Nanobody design against a Rhodobacterales phosphatase-like domain

The target is a beta-lactamase hydrolase-like protein phosphatase-like domain-containing protein from Rhodobacterales.

Target sequence, possibly a single domain of the protein: MDIRYLTPDFAVSPQIDPAQMPALREAGFTDILCNRPDDEVDADLSFAAMGRAAEAEGLRLHANPIVNGAMTEDNIAAQRRVADAGTKVLAYCRSGTRSTVAWALAMAGTMPTDAIVTAAAQSGYDIRPLAAQIDQRAPG

Starting nanobody, numbered sequentially along the chain: QVQLVESGGALVQPGGSLRLSCAASGFTHKIYEMRWYRQAPGKEREWVAGMDVGYGVTSYEDSVKGRFTISRDDARNTVYLQMNSLKPEDTAVYYCNVYAGRDYWGQGTQVTVSS

Structure prediction before any mutation:
Amino acid sequence: MDIRYLTPDFAVSPQIDPAQMPALREAGFTDILCNRPDDEVDADLSFAAMGRAAEAEGLRLHANPIVNGAMTEDNIAAQRRVADAGTKVLAYCRSGTRSTVAWALAMAGTMPTDAIVTAAAQSGYDIRPLAAQIDQRAPG
Amino acid sequence: QVQLVESGGALVQPGGSLRLSCAASGFTHKIYEMRWYRQAPGKEREWVAGMDVGYGVTSYEDSVKGRFTISRDDARNTVYLQMNSLKPEDTAVYYCNVYAGRDYWGQGTQVTVSS
């Protein structure tokens, strides 16, 4: 299990397995954010299957499917809403990259761009190519 | 049709460096991700490094972070893995993976780190 903390309360991961839900609960997560569209996975990793596994452990599963190459403003807004809920969240996609990018764009203006980039880098995601886009999204 | 050709695997001493290459050709669909995996004898294949083509974001497994660098030559549709400070634990067959709506795999290149 490969958990990458962007903040103490928001982590990203590559695809997780339904069998890992107990370990996620033990790590203190309460919310799981699925950034992976169903058409990328087999039925046993579908949103519904992951939801059943999460519910069995008392975890909430949220949907915010991000299509490769087609991340939307609604995706960024949804990522922001879950990140701002004050709960401990694990977001996942295929590699964790889309989850991280959506988080970074969602946090634009809430913290310095350098801090966003540093948080991702410490978790193993080099998002420096996005710095200009993050700056452009910051209010003001 | 689709072809992934890895190269650059060799025998090197601990602390040495290697650069692996993966030339991708014949793709008719958009390439979304390019990745390196490795498989040591008797172990499962594990992810090492990845690059998202659209955003340019790179990512690394913890044990190689700071030592390995993934990069791409857009003009040649080739992905590289620069491996520095090599350790015996890095000994494995290294595989190129391309995601373009489905996964495509190369046949692998052997890296051996030994005195």

All structures here are computer models, and the effects on binding are predicted from them rather than measured.

The first design carries G56F in CDR2 and comes out behind the starting nanobody, which serves as the reference. G56 only grazes the target's D126 and P129, while the phenylalanine rests against P129. Aromatic rings often sit well on proline, so this contact does not explain the loss.

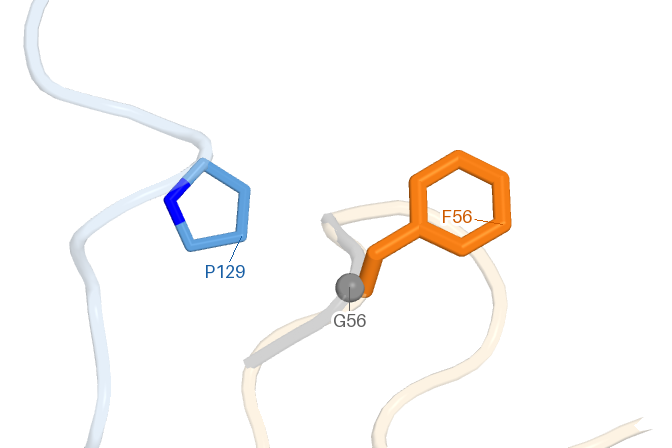
G56F beside target P129, with the old residue in gray, the new side chain in orange and the target in blue. The close-ups each come from a single predicted structure, whose polar contacts are dashed; the text follows the consensus of the predictions, so the two can differ.

Combining V57H and S59Y in CDR2 with N97D in CDR3 is predicted to be strongly deleterious. In the reference, V57 lies against the target's T97, I127 and L130, S59 against its Y125, and N97 hydrogen-bonds to its R94. The variant has no reliable placement on the target. A polar histidine may suit the largely nonpolar site of V57 poorly, but the three effects cannot be separated.

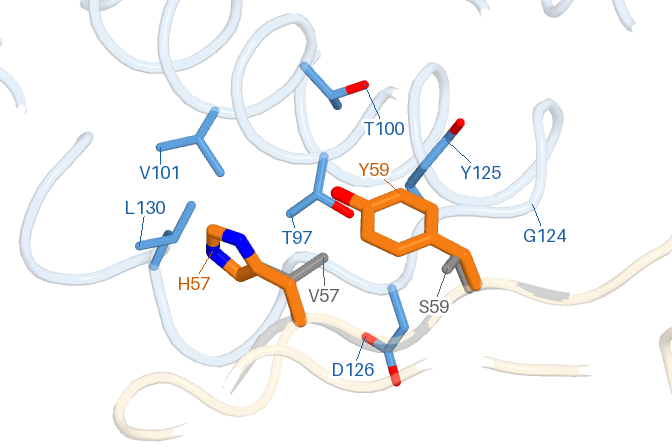
V57H and S59Y laid onto the reference pose, near target T97, V101, Y125 and L130.

With E33D in CDR1, D52Y in CDR2 and D103E in CDR3, the modelled interaction gets much weaker. E33 and D103 normally form salt bridges with target R94, E33 also hydrogen-bonds to target S95, and D52 touches target T97. The new binding geometry is uncertain. Both acids keep their charge but change their reach, and tyrosine adds considerable bulk, any of which could disturb the fit.

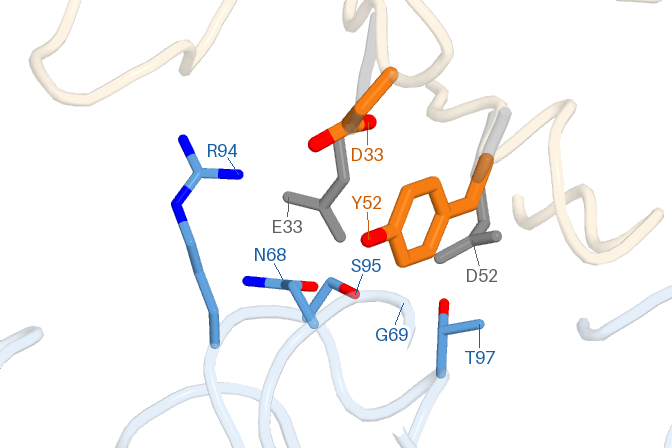
D52Y and E33D superposed on the reference pose, with target N68, R94, S95 and T97.

Y32I in CDR1 together with Y55W in CDR2 is predicted to destabilize the complex severely. The reference sets Y32 against target N68 and Y55 against the hydrophobic group of target M71, V101 and L130. Tryptophan might be too large for that spot, though the model yields no dependable arrangement in which to check this.

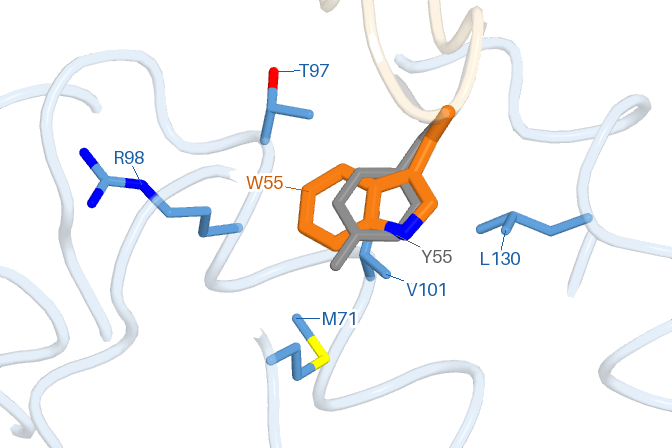
Y55W among target M71, T97, R98, V101 and L130.

The design with V57P, S59K and the CDR3 mutation Y99R falls far behind in the prediction, and its docking is unresolved. It alters the residues that meet the target's T97, I127 and L130 (V57), Y125 (S59) and R94 (Y99). Proline restricts the backbone, and an arginine in place of Y99 would bring positive charge up to R94. Both are plausible costs.

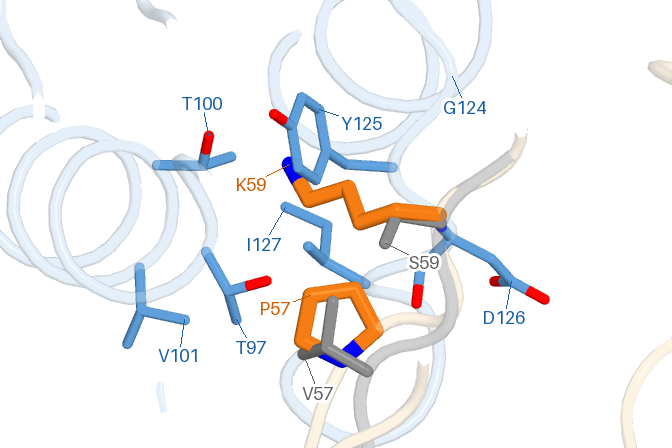
V57P and S59K placed on the reference pose, near target T97, Y125, D126 and I127.

Y32W, G56P and T58A are together computed to be highly unfavorable. In the reference, Y32 contacts target N68, G56 skims target D126 and P129, and T58 makes a main-chain hydrogen bond with D126. Alanine could in principle keep that bond, but a proline two residues away may bend CDR2 out of register. This is conjecture, since the variant cannot be positioned with confidence.

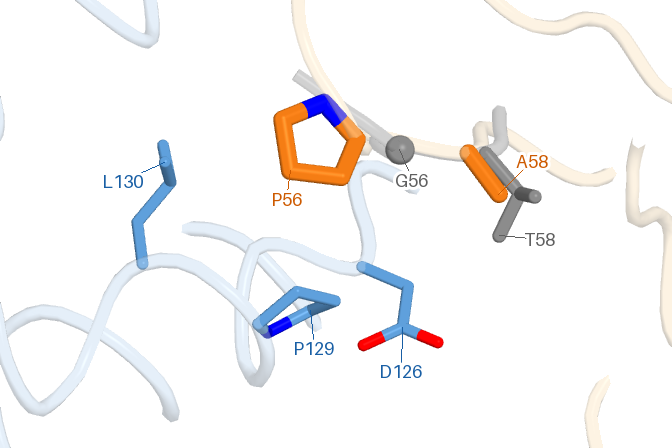
T58A and G56P next to target D126, P129 and L130.

Pairing Y32D with V57I makes the modelled interaction weaker. A short acid replaces the ring that lay against target N68, and the side chain facing target T97, I127 and L130 grows by one carbon. No trustworthy complex emerges, so it is unclear whether even this small enlargement carries a cost.

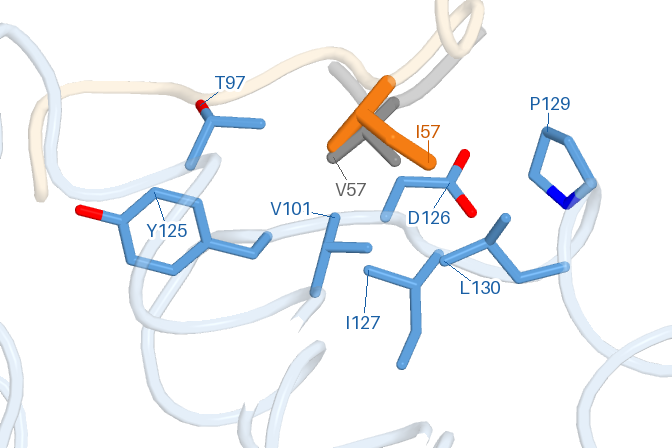
V57I with target T97, V101, I127 and L130 around it.

E33L, D52E and T58D are jointly predicted to be deleterious. The nanobody moves to a different pose, in which L33 touches target A63, E52 hydrogen-bonds to and lies against target H62, and D58 brushes target R81. These replace their contacts with target R94, S95, T97 and D126. Leucine cannot make the salt bridge or hydrogen bond of E33, which may be part of why the original site is abandoned.

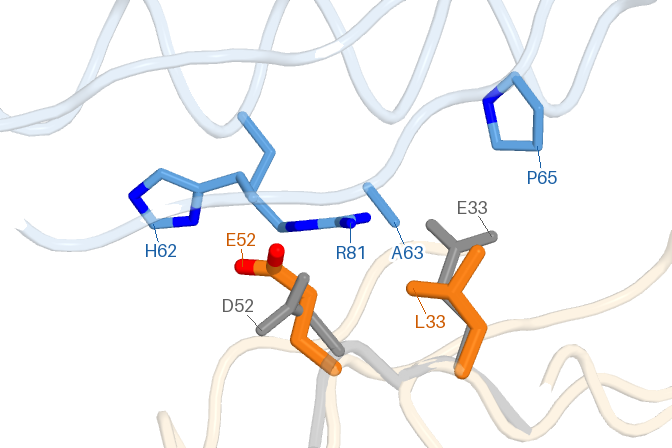
D52E and E33L near target H62, A63, P65 and R81, with the old binder laid onto the new pose.

The prediction puts the combination of Y32H, N97H and Y99K well behind the reference, by a large margin. Besides changing the neighbor of target N68, it replaces two partners of target R94: the hydrogen-bonding N97 and the ring of Y99. The model settles on no clear binding mode, but repulsion between the new lysine and R94 is a reasonable suspect.

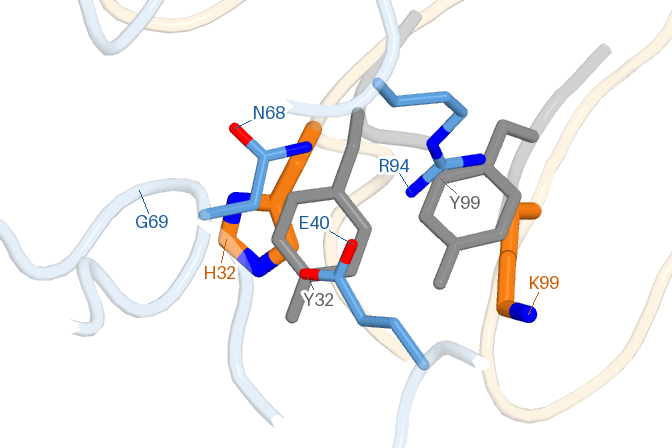
Y99K and Y32H with target E40, N68, G69 and R94.

Y55A with D103E is computed to be unfavorable. Alanine removes the ring that covered target M71, V101 and L130, and glutamate lengthens an acid already paired with target R94. Either could matter, and the new placement is too uncertain to tell them apart.

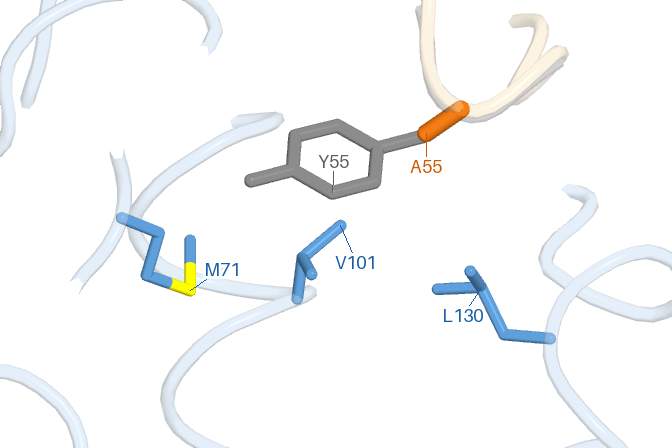
Y55A facing target M71, V101 and L130.

A100S in CDR3 is predicted to be neutral. Neither alanine nor serine keeps up a contact with the target, so the added hydroxyl apparently has nothing to engage. The starting nanobody remains the reference.

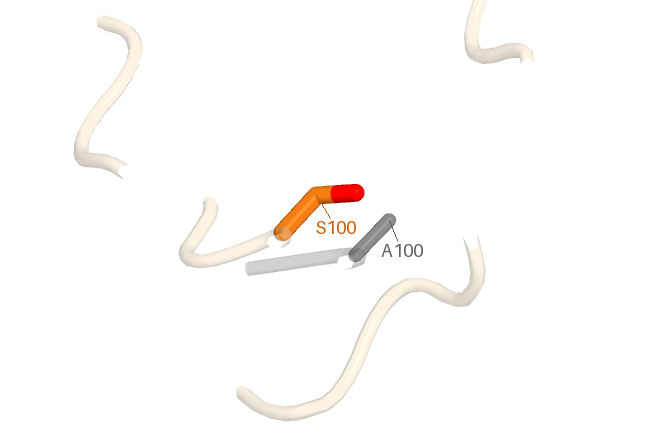
A100S, with no target residue close enough to be drawn.

The design with Y32I, D52N and S59Y comes out ahead in the prediction and becomes the reference. I32 still touches target N68. N52 keeps the contact with target T97 and adds a hydrogen bond to N68, which its amide, unlike a charged aspartate, can donate as well as accept. Y59 spans target S95 and Y125, where serine reached only Y125.

Nearby, Y55 now lies against target G69 and hydrogen-bonds to its backbone, while Y55 and V57 both lose touch with target L130. No single mutation can be credited. Y32I and S59Y each appeared earlier in a design that fared badly, so those losses probably came from the accompanying mutations or from the combination.

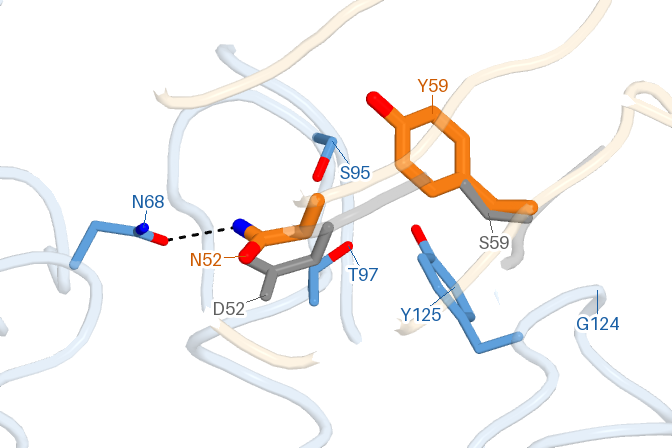
S59Y and D52N with target N68, S95, T97 and Y125.

Adding G54A in CDR2 is predicted to be beneficial, and it is carried into the reference. Glycine lightly touches target N68, and alanine is in similarly faint contact with both N68 and G69. That difference explains little. The methyl group may instead help by making the loop less flexible.

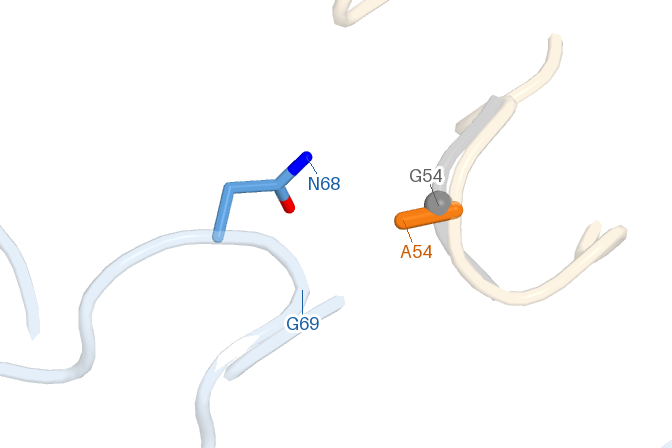
G54A alongside target N68 and G69.

I32E and R35E, both in CDR1, are predicted to stabilize the complex greatly, and the pair joins the reference. R35 had placed a positive charge near target R94, whereas E35 forms a salt bridge with it. The hydrogen bond from the nanobody's N97 to R94, present at the start, also reappears. E32 gives up the contact with target N68 and sits near target E40, a like charge. Turning repulsion into attraction at position 35 is the likelier source of the gain, but neither mutation is tested alone.

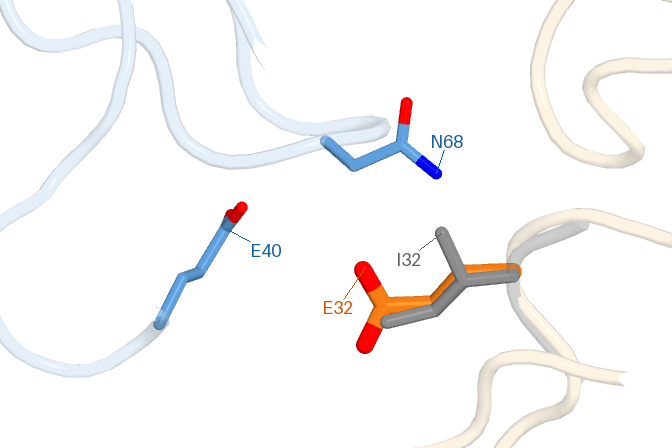
I32E near target E40 and N68.

G56F, made on this reference, is predicted to be neutral and is not kept. As before, the ring rests on target P129, where glycine only skimmed D126 and P129, and A54 now sits more firmly against target N68. In neither background does the added contact bring a predicted gain, perhaps because losing glycine's backbone freedom offsets it.

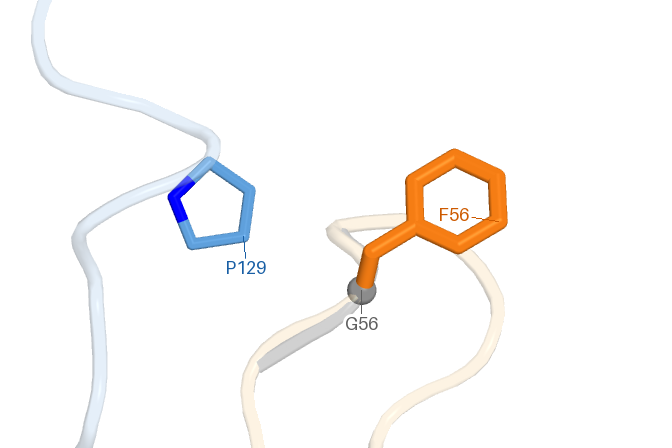
G56F beside target P129.

With N52P and Y55F, the modelled interaction becomes far weaker. P52 still touches target T97 but cannot hydrogen-bond to N68. F55 contacts target M71 and V101, but leaves G69 and lacks the hydroxyl for a bond to its backbone. E33 also loses its hydrogen bond to target S95. V57 regains target L130 and Y59 reaches target T97, yet this extra packing apparently does not make up for the lost polar contacts or for any strain from proline.

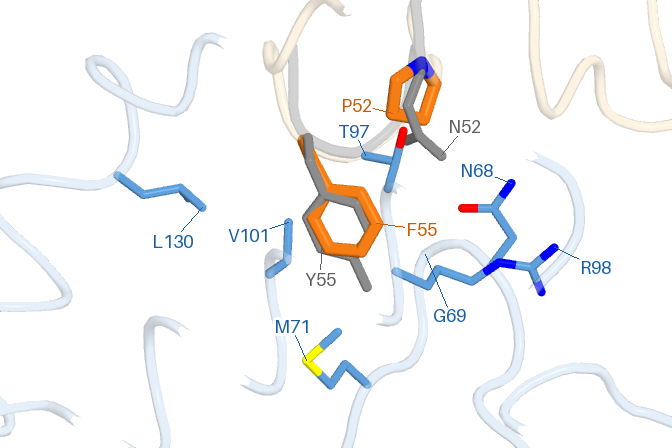
Y55F and N52P with target N68, G69, M71, T97 and V101.

The best design overall carries Y32E, R35E, D52N, G54A and S59Y. It comes out far ahead of the starting nanobody in the prediction, and its interface is modelled with confidence.

Final sequence: QVQLVESGGALVQPGGSLRLSCAASGFTHKIEEMEWYRQAPGKEREWVAGMNVAYGVTYYEDSVKGRFTISRDDARNTVYLQMNSLKPEDTAVYYCNVYAGRDYWGQGTQVTVSS

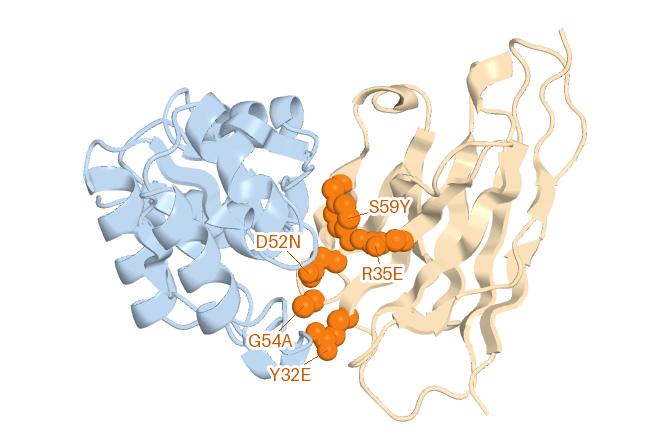
The whole final complex, with the target in pale blue, the nanobody in pale orange and the side chains that differ from the start as orange spheres.

Above all, the predictions favor a binder that surrounds the target's R94 with complementary side chains. E33, E35 and D103 supply salt bridges, N97 a hydrogen bond and Y99 an aromatic face, with E33 also bonding to target S95. Designs that put a positive residue at 99 or change the length of the acids at 33 or 103 all fare worse, though always alongside other mutations.

In CDR2, the predictions favor hydrogen bonds to the target's N68 and G69 from an amide at 52 and a tyrosine at 55, whose ring also covers target V101. Alanine is preferred to glycine at 54. A compact valine at 57 fits against target T97 and I127, and a tyrosine at 59 lies over target S95 and Y125. The main chain of T58 and of framework Y60 pairs with target D126 and G124. Framework W47 and Y60 meet target R4, and K65 bonds to the backbone of target Q122.

Position 32 seems tolerant, and its glutamate near target E40 is not shown to help. Phenylalanine at 56 and serine at 100 offer no predicted benefit. The predictions argue for avoiding positive charge near R94, prolines in CDR2, and changes that trade the hydrogen bonds to N68 and G69 for extra hydrophobic contact.